# Side-chain swaps in a minibinder against ribosomal protein eS6

The target, small ribosomal subunit protein eS6: MAEFTVAVSDPEDGHTYQIDVDGQDANRFIGRELGDEVDGGAVGLDGYSLELTGGSDTSGRPMRPDVRGVTTKEIMSDGGVGFEPTTDGERKRITVRGREVSDDTRQINAKITARGSDDVADLLGDDDE

The starting binder, 63 residues long: RNFVMRVRGMEFQFPYFDMMMMYNYLKKGMYEYIDIMLEHLARQPDITFEEIKEVFLEFVRQQ

Folding the sequences together gives this model.
Amino acid sequence: MAEFTVAVSDPEDGHTYQIDVDGQDANRFIGRELGDEVDGGAVGLDGYSLELTGGSDTSGRPMRPDVRGVTTKEIMSDGGVGFEPTTDGERKRITVRGREVSDDTRQINAKITARGSDDVADLLGDDDE
Amino acid sequence: RNFVMRVRGMEFQFPYFDMMMMYNYLKKGMYEYIDIMLEHLARQPDITFEEIKEVFLEFVRQQ
Repeated sequence: MAEFTVAVSDPEDGHTYQIDVDGQDANRFIGRELGDEVDGGAVGLDGYSLELTGGSDTSGRPMRPDVRGVTTKEIMSDGGVGFEPTTDGERKRITVRGREVSDDTRQINAKITARGSDDVADLLGDDDE
Repeated sequence: RNFVMRVRGMEFQFPYFDMMMMYNYLKKGMYEYIDIMLEHLARQPDITFEEIKEVFLEFVRQQ
């Protein structure tokens, strides 16, 4: 059974909302890819649309939009920005996760691309105790 | 919970989970994974890659 956290970013105010999903709500994300738009109803944001922008698997490997499928893949990297303290010119094989959401996903990063009529805070229920 | 930091007079919030994951990558010397995650975070809020990198570096300084 899939379960993961969806981090939804609201570009209007810079806030990120973390919603844990499991069961049928999580299943609405299975098979989607980075770059896809998803109905916000899966995270309680009825009327909203979200774009999947990133994510990571249960082993902490980040998802890449340029890698197809649900499996891991080794890619060759020629170094990172700003944190490459060591070997000049060396390419490094790193393992990344494909762009498709699966049971191996731990976190999905998404941003709001279309807004519904209700406020995000109201839909996510921050006024209930 | 979120790590909160003010950038350009605006308040930004980032998932603490992502910040800790990048910190663990940093401790293991896995810098390419940090860059990938910074790229993801820079797409979410209206913040640049260089700005989210500075947010992460401040997070690291506070650990």

The site spans several strands and loops of the target. It includes a strand running from G14 to Q18, a polar patch around S9, Q107, N109 and K111, and a more hydrophobic region around P62, F83 and I94. The binder has two strands and three helices, and its second helix supplies much of the contact.

All structures and binding effects described here are computed, and none has been checked by experiment. Each variant makes one swap in the running best, which at first is the starting binder.

## I36W

What happens when tryptophan replaces I36 in the binder's second helix?

Predicted affinity is lower. The isoleucine rests against target P62 and R64, whereas the variant cannot be placed on the target with confidence. The large indole ring probably overfills the available space.

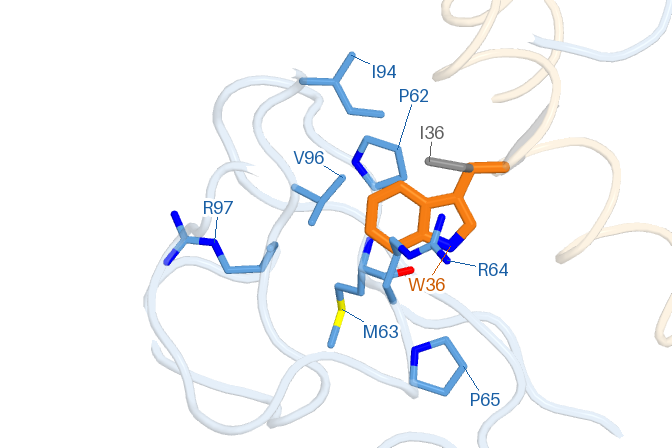
I36W near target P62, R64 and I94, with the old side chain in gray, the new one in orange and target residues in blue. Dashes in these pictures mark polar contacts in a single prediction; only those that persist from model to model count as bonds in the text.

## Y25H

How does histidine fare in place of Y25 in the binder's first helix?

The swap is predicted to weaken binding. Tyrosine hydrogen-bonds to the backbone of target G60, and with histidine no reliable pose emerges. The shorter side chain may be unable to span that distance.

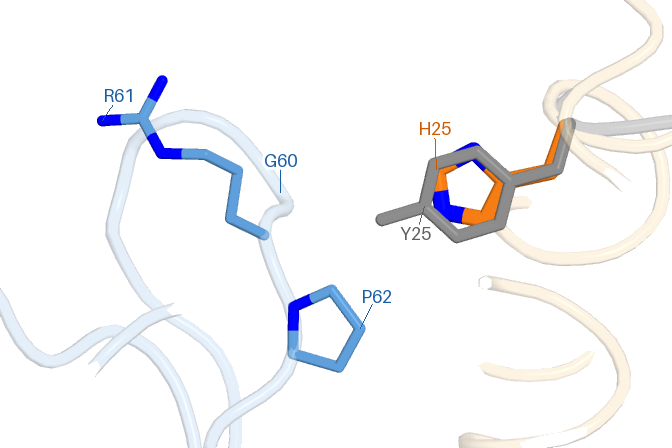
Y25H beside target G60, R61 and P62.

## Q13S

What does serine do at Q13, in the binder's second strand?

Computed binding goes down. Glutamine packs against target H15 and hydrogen-bonds to it, while its backbone bonds to target T16. The variant's placement is uncertain, but serine is plausibly too small to cover the target's histidine ring.

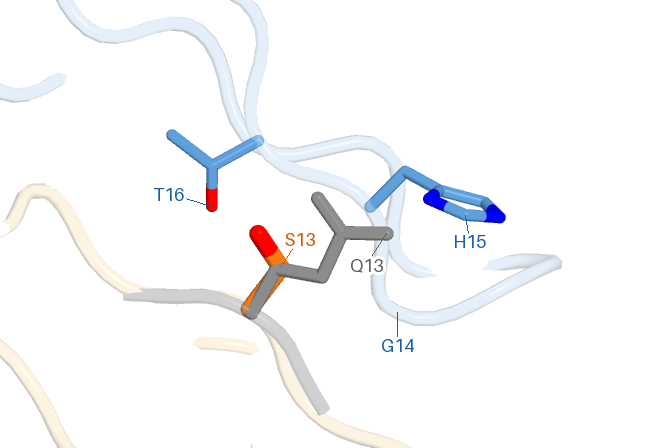
Q13S with target G14, H15 and T16.

## Q13H

And if binder Q13 becomes histidine?

Predicted affinity is higher, and Q13H enters the running best. Histidine gives up the hydrogen bond to target H15 but still packs against it, keeps the backbone bond to target T16, and adds a backbone-to-backbone bond with target G14. The ring may help the two strands align.

Elsewhere, binder M10, L38 and H40 gain contacts with target D13, F83 and G55, respectively, while binder E32 and R43 lose salt bridges, so the effect may not be purely local.

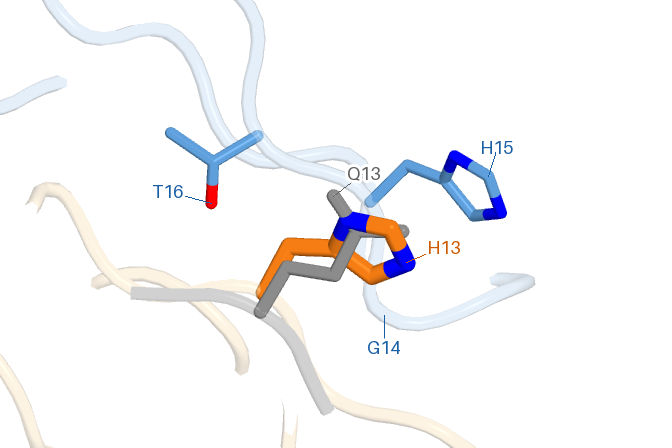
Q13H alongside target G14, H15 and T16.

## P15N

What follows from swapping P15, in the same binder strand, for asparagine?

The swap is predicted to destabilize the complex. Proline's packing against target T16 and Q18 gives way to hydrogen bonds with target Q18 and Q107. Binder K53 also gains a bond to the backbone of target G82, while binder R43 loses its backbone bond to target K111. Polar groups must shed water to pair up, so the new bonds may not repay the loss of proline's packing and rigidity.

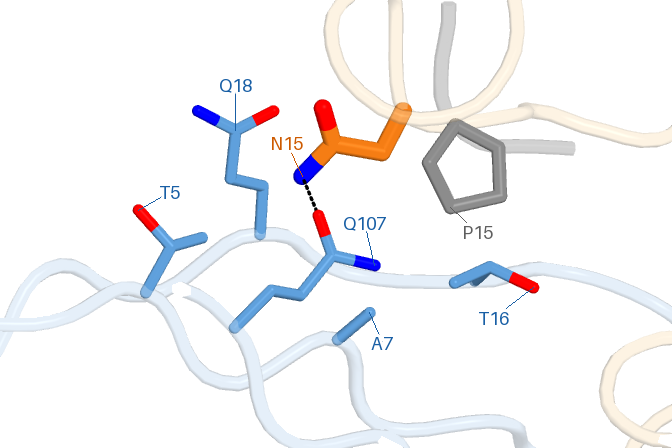
P15N among target T16, Q18 and Q107.

## L41Q

How does glutamine compare with L41 in the binder's second helix?

Computed binding goes down sharply. Leucine only grazes target N109, so direct contact does little to explain why the variant lacks a dependable pose. The leucine may instead support the binder's own hydrophobic core, where an amide would fit poorly.

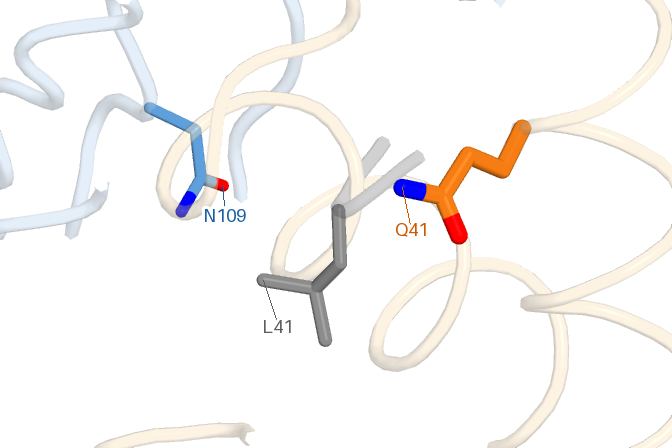
L41Q next to target N109.

## F17T

What if F17, in the binder's first helix, becomes threonine?

Predicted affinity is much lower. The phenyl ring lies against target R106 and Q107, and without it the binder's position is unresolved. Threonine offers less packing surface and is less suited to a helix, and either could contribute.

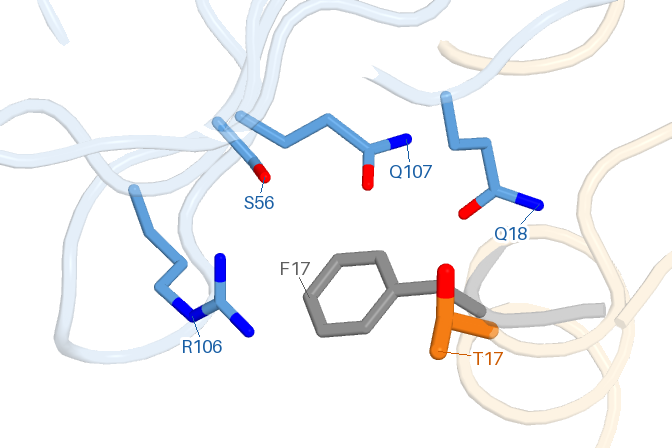
F17T facing target R106 and Q107.

## P45Y

What does tyrosine do in place of P45, at the end of the binder's second helix?

It is predicted to stabilize the complex, so P45Y joins Q13H in the running best. Proline only brushes target S9 and P11, whereas tyrosine packs against S9 and hydrogen-bonds to target T16. A long ring with a polar tip appears to reach surface that proline leaves unused. In this model, binder R43 also regains its salt bridge with target E51, although binder Q44 loses a bond to target S9 and binder E32 approaches the like-charged target E84.

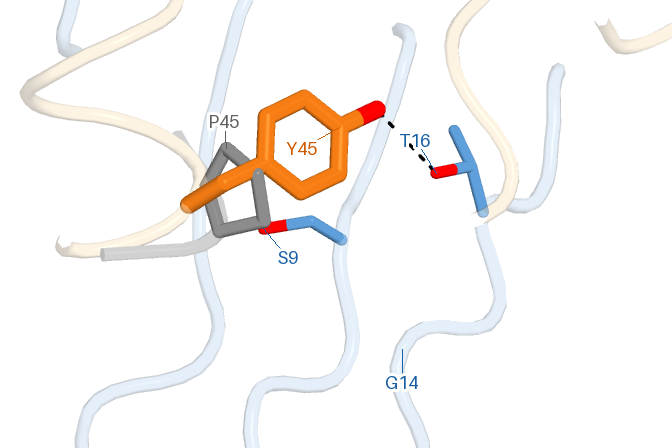
P45Y with target S9, G14 and T16.

## I34V

What comes of shortening I34 to valine in the binder's second helix?

Computed binding goes up, and I34V is carried forward too. Both side chains pack against target F83, so that contact does not explain the gain. Binder E32 no longer sits close to target E84, which may ease repulsion, though binder D35 loses a bond to the backbone of target V81.

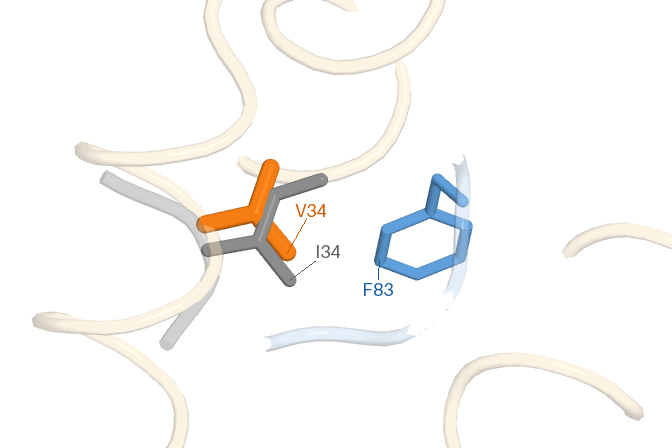
I34V against target F83.

## N2R

How does arginine fare at N2, in the binder's first strand?

The swap is computed to be strongly unfavorable. Asparagine hydrogen-bonds to target Q18 and the backbone of target T16, and arginine keeps only the latter. Binder H40 and Q44 also lose contacts with target G55 and A110, respectively. A compact amide seems to fit this strand better than a long, charged side chain.

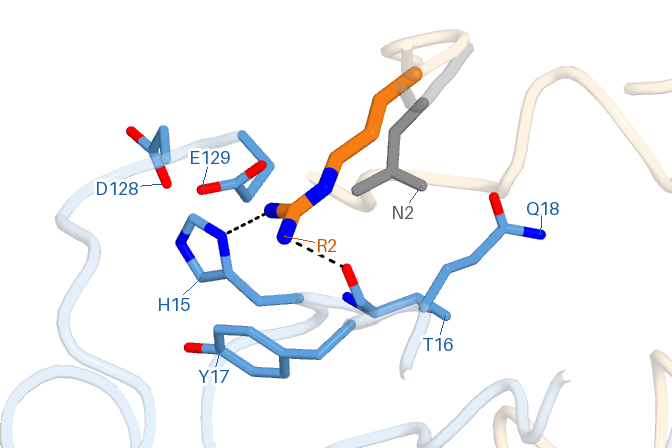
N2R near target T16 and Q18.

## E32F

What happens when phenylalanine replaces E32 in the binder's second helix?

It is predicted to weaken binding greatly. In the running best, glutamate again forms a salt bridge with target K92 and lies against target S77, G79 and I94. Phenylalanine packs against target I75, S77 and I94 but cannot pair with the lysine, and binder N2 loses its bond to target Q18. Hydrophobic contact apparently cannot substitute for the charge pair.

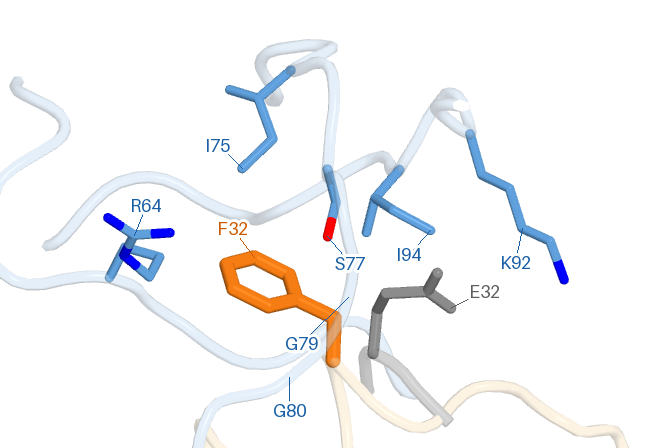
E32F among target I75, S77, K92 and I94.

## R1T

What does threonine do in place of R1, the binder's first residue?

Predicted affinity is about the same, and the running best keeps arginine. Both residues skim target Q18, threonine also brushes target D128 and E129, and binder Y25 loses its packing against target G60. Such light terminal contacts probably contribute little.

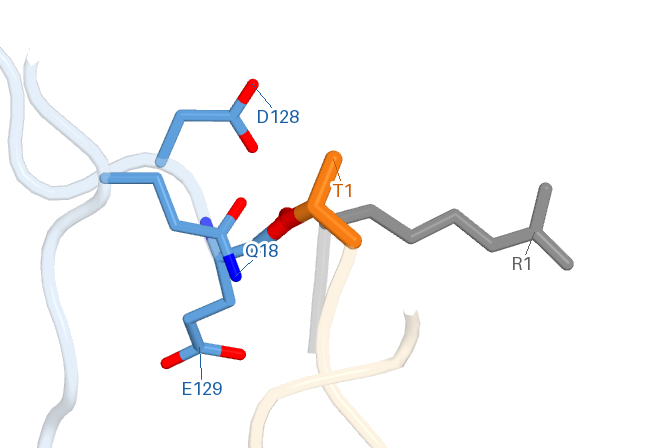
R1T with target Q18, D128 and E129.

## L38K

What if L38, in the binder's second helix, becomes lysine?

Computed binding goes down steeply. Leucine makes only glancing contact with target V81 in the running best, yet the variant has no trustworthy pose. As at binder position 41, the cause may lie within the fold, where burying a charge would be costly.

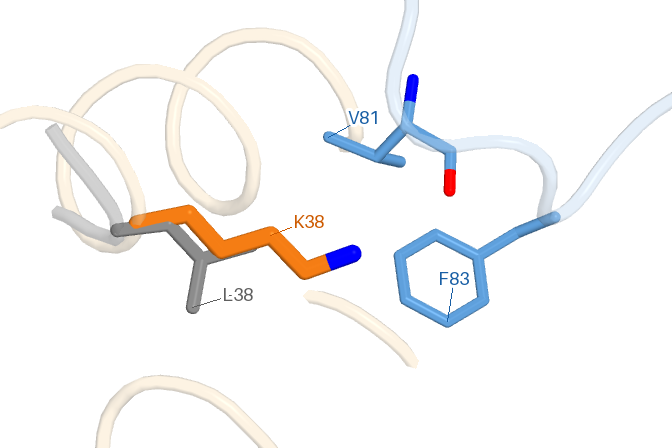
L38K near target V81 and F83.

## R1Y

How does tyrosine compare with the binder's R1?

Predicted affinity is lower. Arginine's faint contact with target Q18 disappears, and tyrosine finds no lasting partner. Binder H13 and D35 gain contacts with target G14 and V81, while binder Y25 stops packing against target G60. R1T loses that same packing with no predicted cost, so the contacts leave this result unexplained.

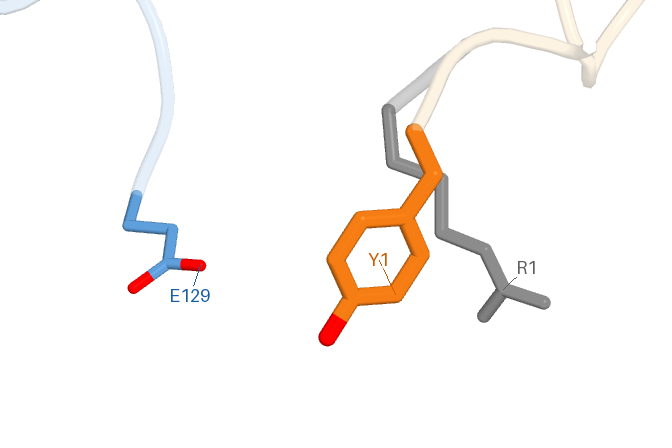
R1Y with target E129.

## I36T

What follows when binder I36 is swapped for threonine?

The swap is predicted to destabilize the complex severely. Isoleucine sits against target P62 and R64, and the smaller, polar threonine leaves the binder without a well-defined placement. Together with I36W, this suggests that the spot needs a hydrophobic side chain of moderate size.

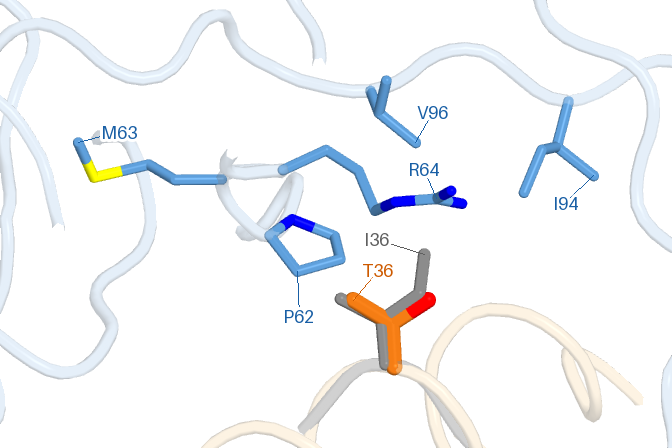
I36T beside target P62, M63 and R64.

## D46W

What does tryptophan do at D46, in the loop after the binder's second helix?

It is computed to be unfavorable. Aspartate's salt bridge with target K111 is traded for packing against target P11 and K111. Binder H13 and Q44 gain some packing and binder Y25 loses some. As with E32F, a target lysine seems better served by an opposite charge than by an aromatic ring.

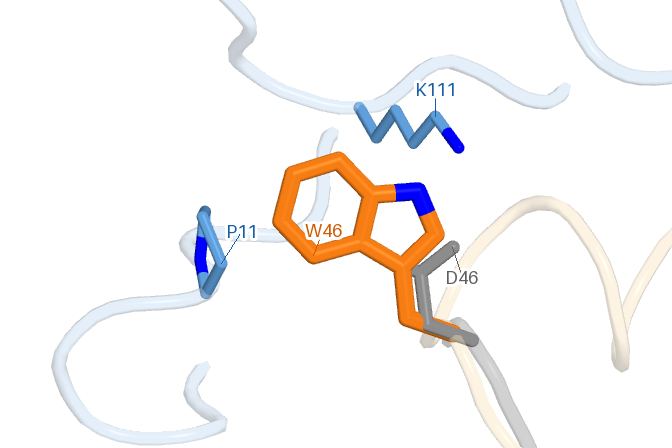
D46W near target P11 and K111.

## M10K

How does lysine fare in place of M10, in the binder's second strand?

Computed binding is essentially unchanged, so methionine stays. Packing against target D13 is replaced by a hydrogen bond to the backbone of target P11, with no salt bridge to the nearby acidic residues. One modest contact probably offsets the other.

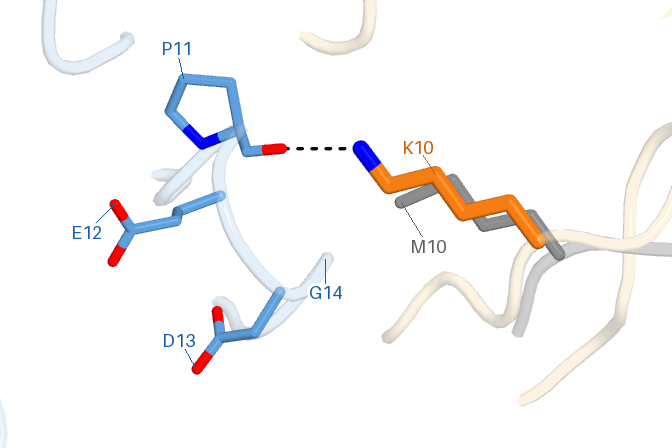
M10K alongside target P11, E12 and D13.

## R43M

What happens when methionine replaces R43 in the binder's second helix?

Predicted affinity is far lower. Both residues pack against target T53 and make a backbone hydrogen bond to target K111, so these contacts do not account for the drop. Arginine pairs with target E51 in some earlier models, which makes the loss of positive charge a possible cause.

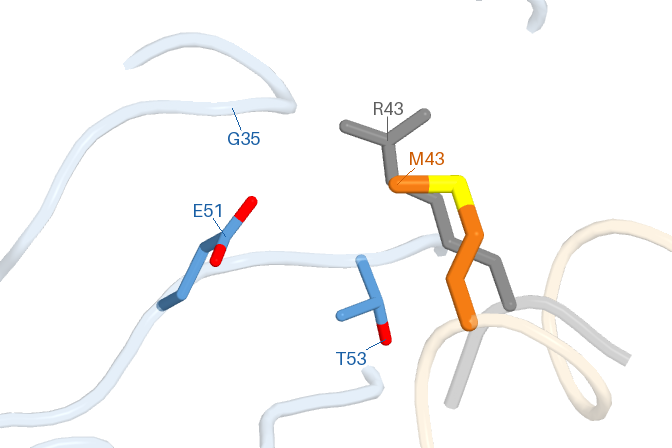
R43M with target E51 and T53.

## Q44H

What if the neighboring binder residue, Q44, becomes histidine?

The swap is predicted to weaken binding drastically. In the running best, glutamine hydrogen-bonds to target N109 and the backbones of target A7 and A110, makes a backbone bond to target S9, and nestles against S9, N109 and A110. The variant cannot be positioned reliably. A rigid ring probably cannot reproduce the reach and bonding geometry of glutamine's amide.

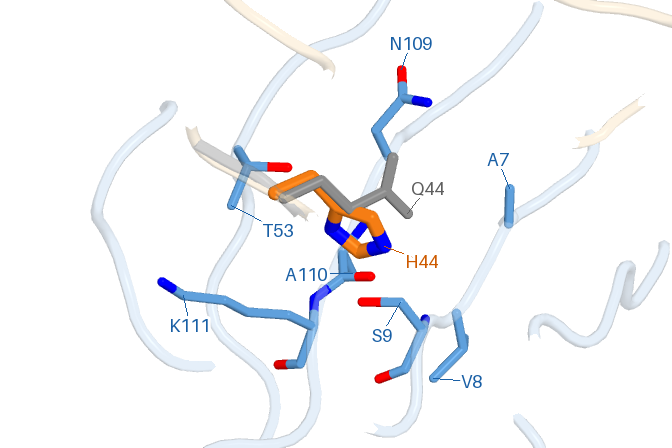
Q44H among target A7, S9, N109 and A110.

## The design with Q13H, I34V and P45Y

The best design overall: RNFVMRVRGMEFHFPYFDMMMMYNYLKKGMYEYVDIMLEHLARQYDITFEEIKEVFLEFVRQQ

It carries Q13H, I34V and P45Y. Its predicted affinity is much higher than that of the starting binder, and its interface is modeled with confidence.

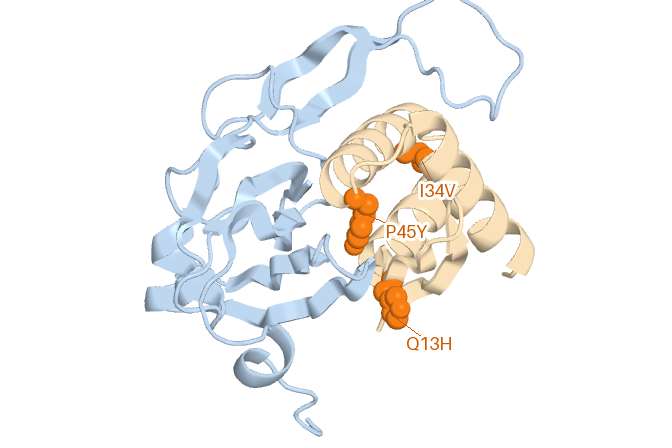
The whole final complex, with the target in pale blue, the binder in pale orange and the side chains changed by Q13H, I34V and P45Y as orange spheres.

## What eS6 wants from a binder

Along the target's G14 to Q18 strand, the predictions favor asparagine at binder position 2, histidine at 13 and proline at 15. At the polar patch, they favor a phenyl ring at binder position 17, glutamine's amide at 44, and a tyrosine at 45 that reaches both target S9 and T16.

Around target P62 and F83, the models prefer medium-sized aliphatic residues, with valine at binder position 34 and isoleucine at 36, plus a tyrosine at 25 to reach the backbone of target G60. Binder L26, Y31, F56 and L57 also surround target F83, and binder Y33 and H40 bond to the target's backbone, though no swap tests these residues. The favored charges are acidic side chains at binder positions 32 and 46, facing target K92 and K111, and arginine at binder position 43.

The predictions argue against trading those charges for hydrophobic groups, putting a bulky or polar residue at binder position 36, or making binder L38 and L41 polar, however little of the target they touch. Binder positions 1 and 10 allow some variation, but no swap tried there raises computed binding.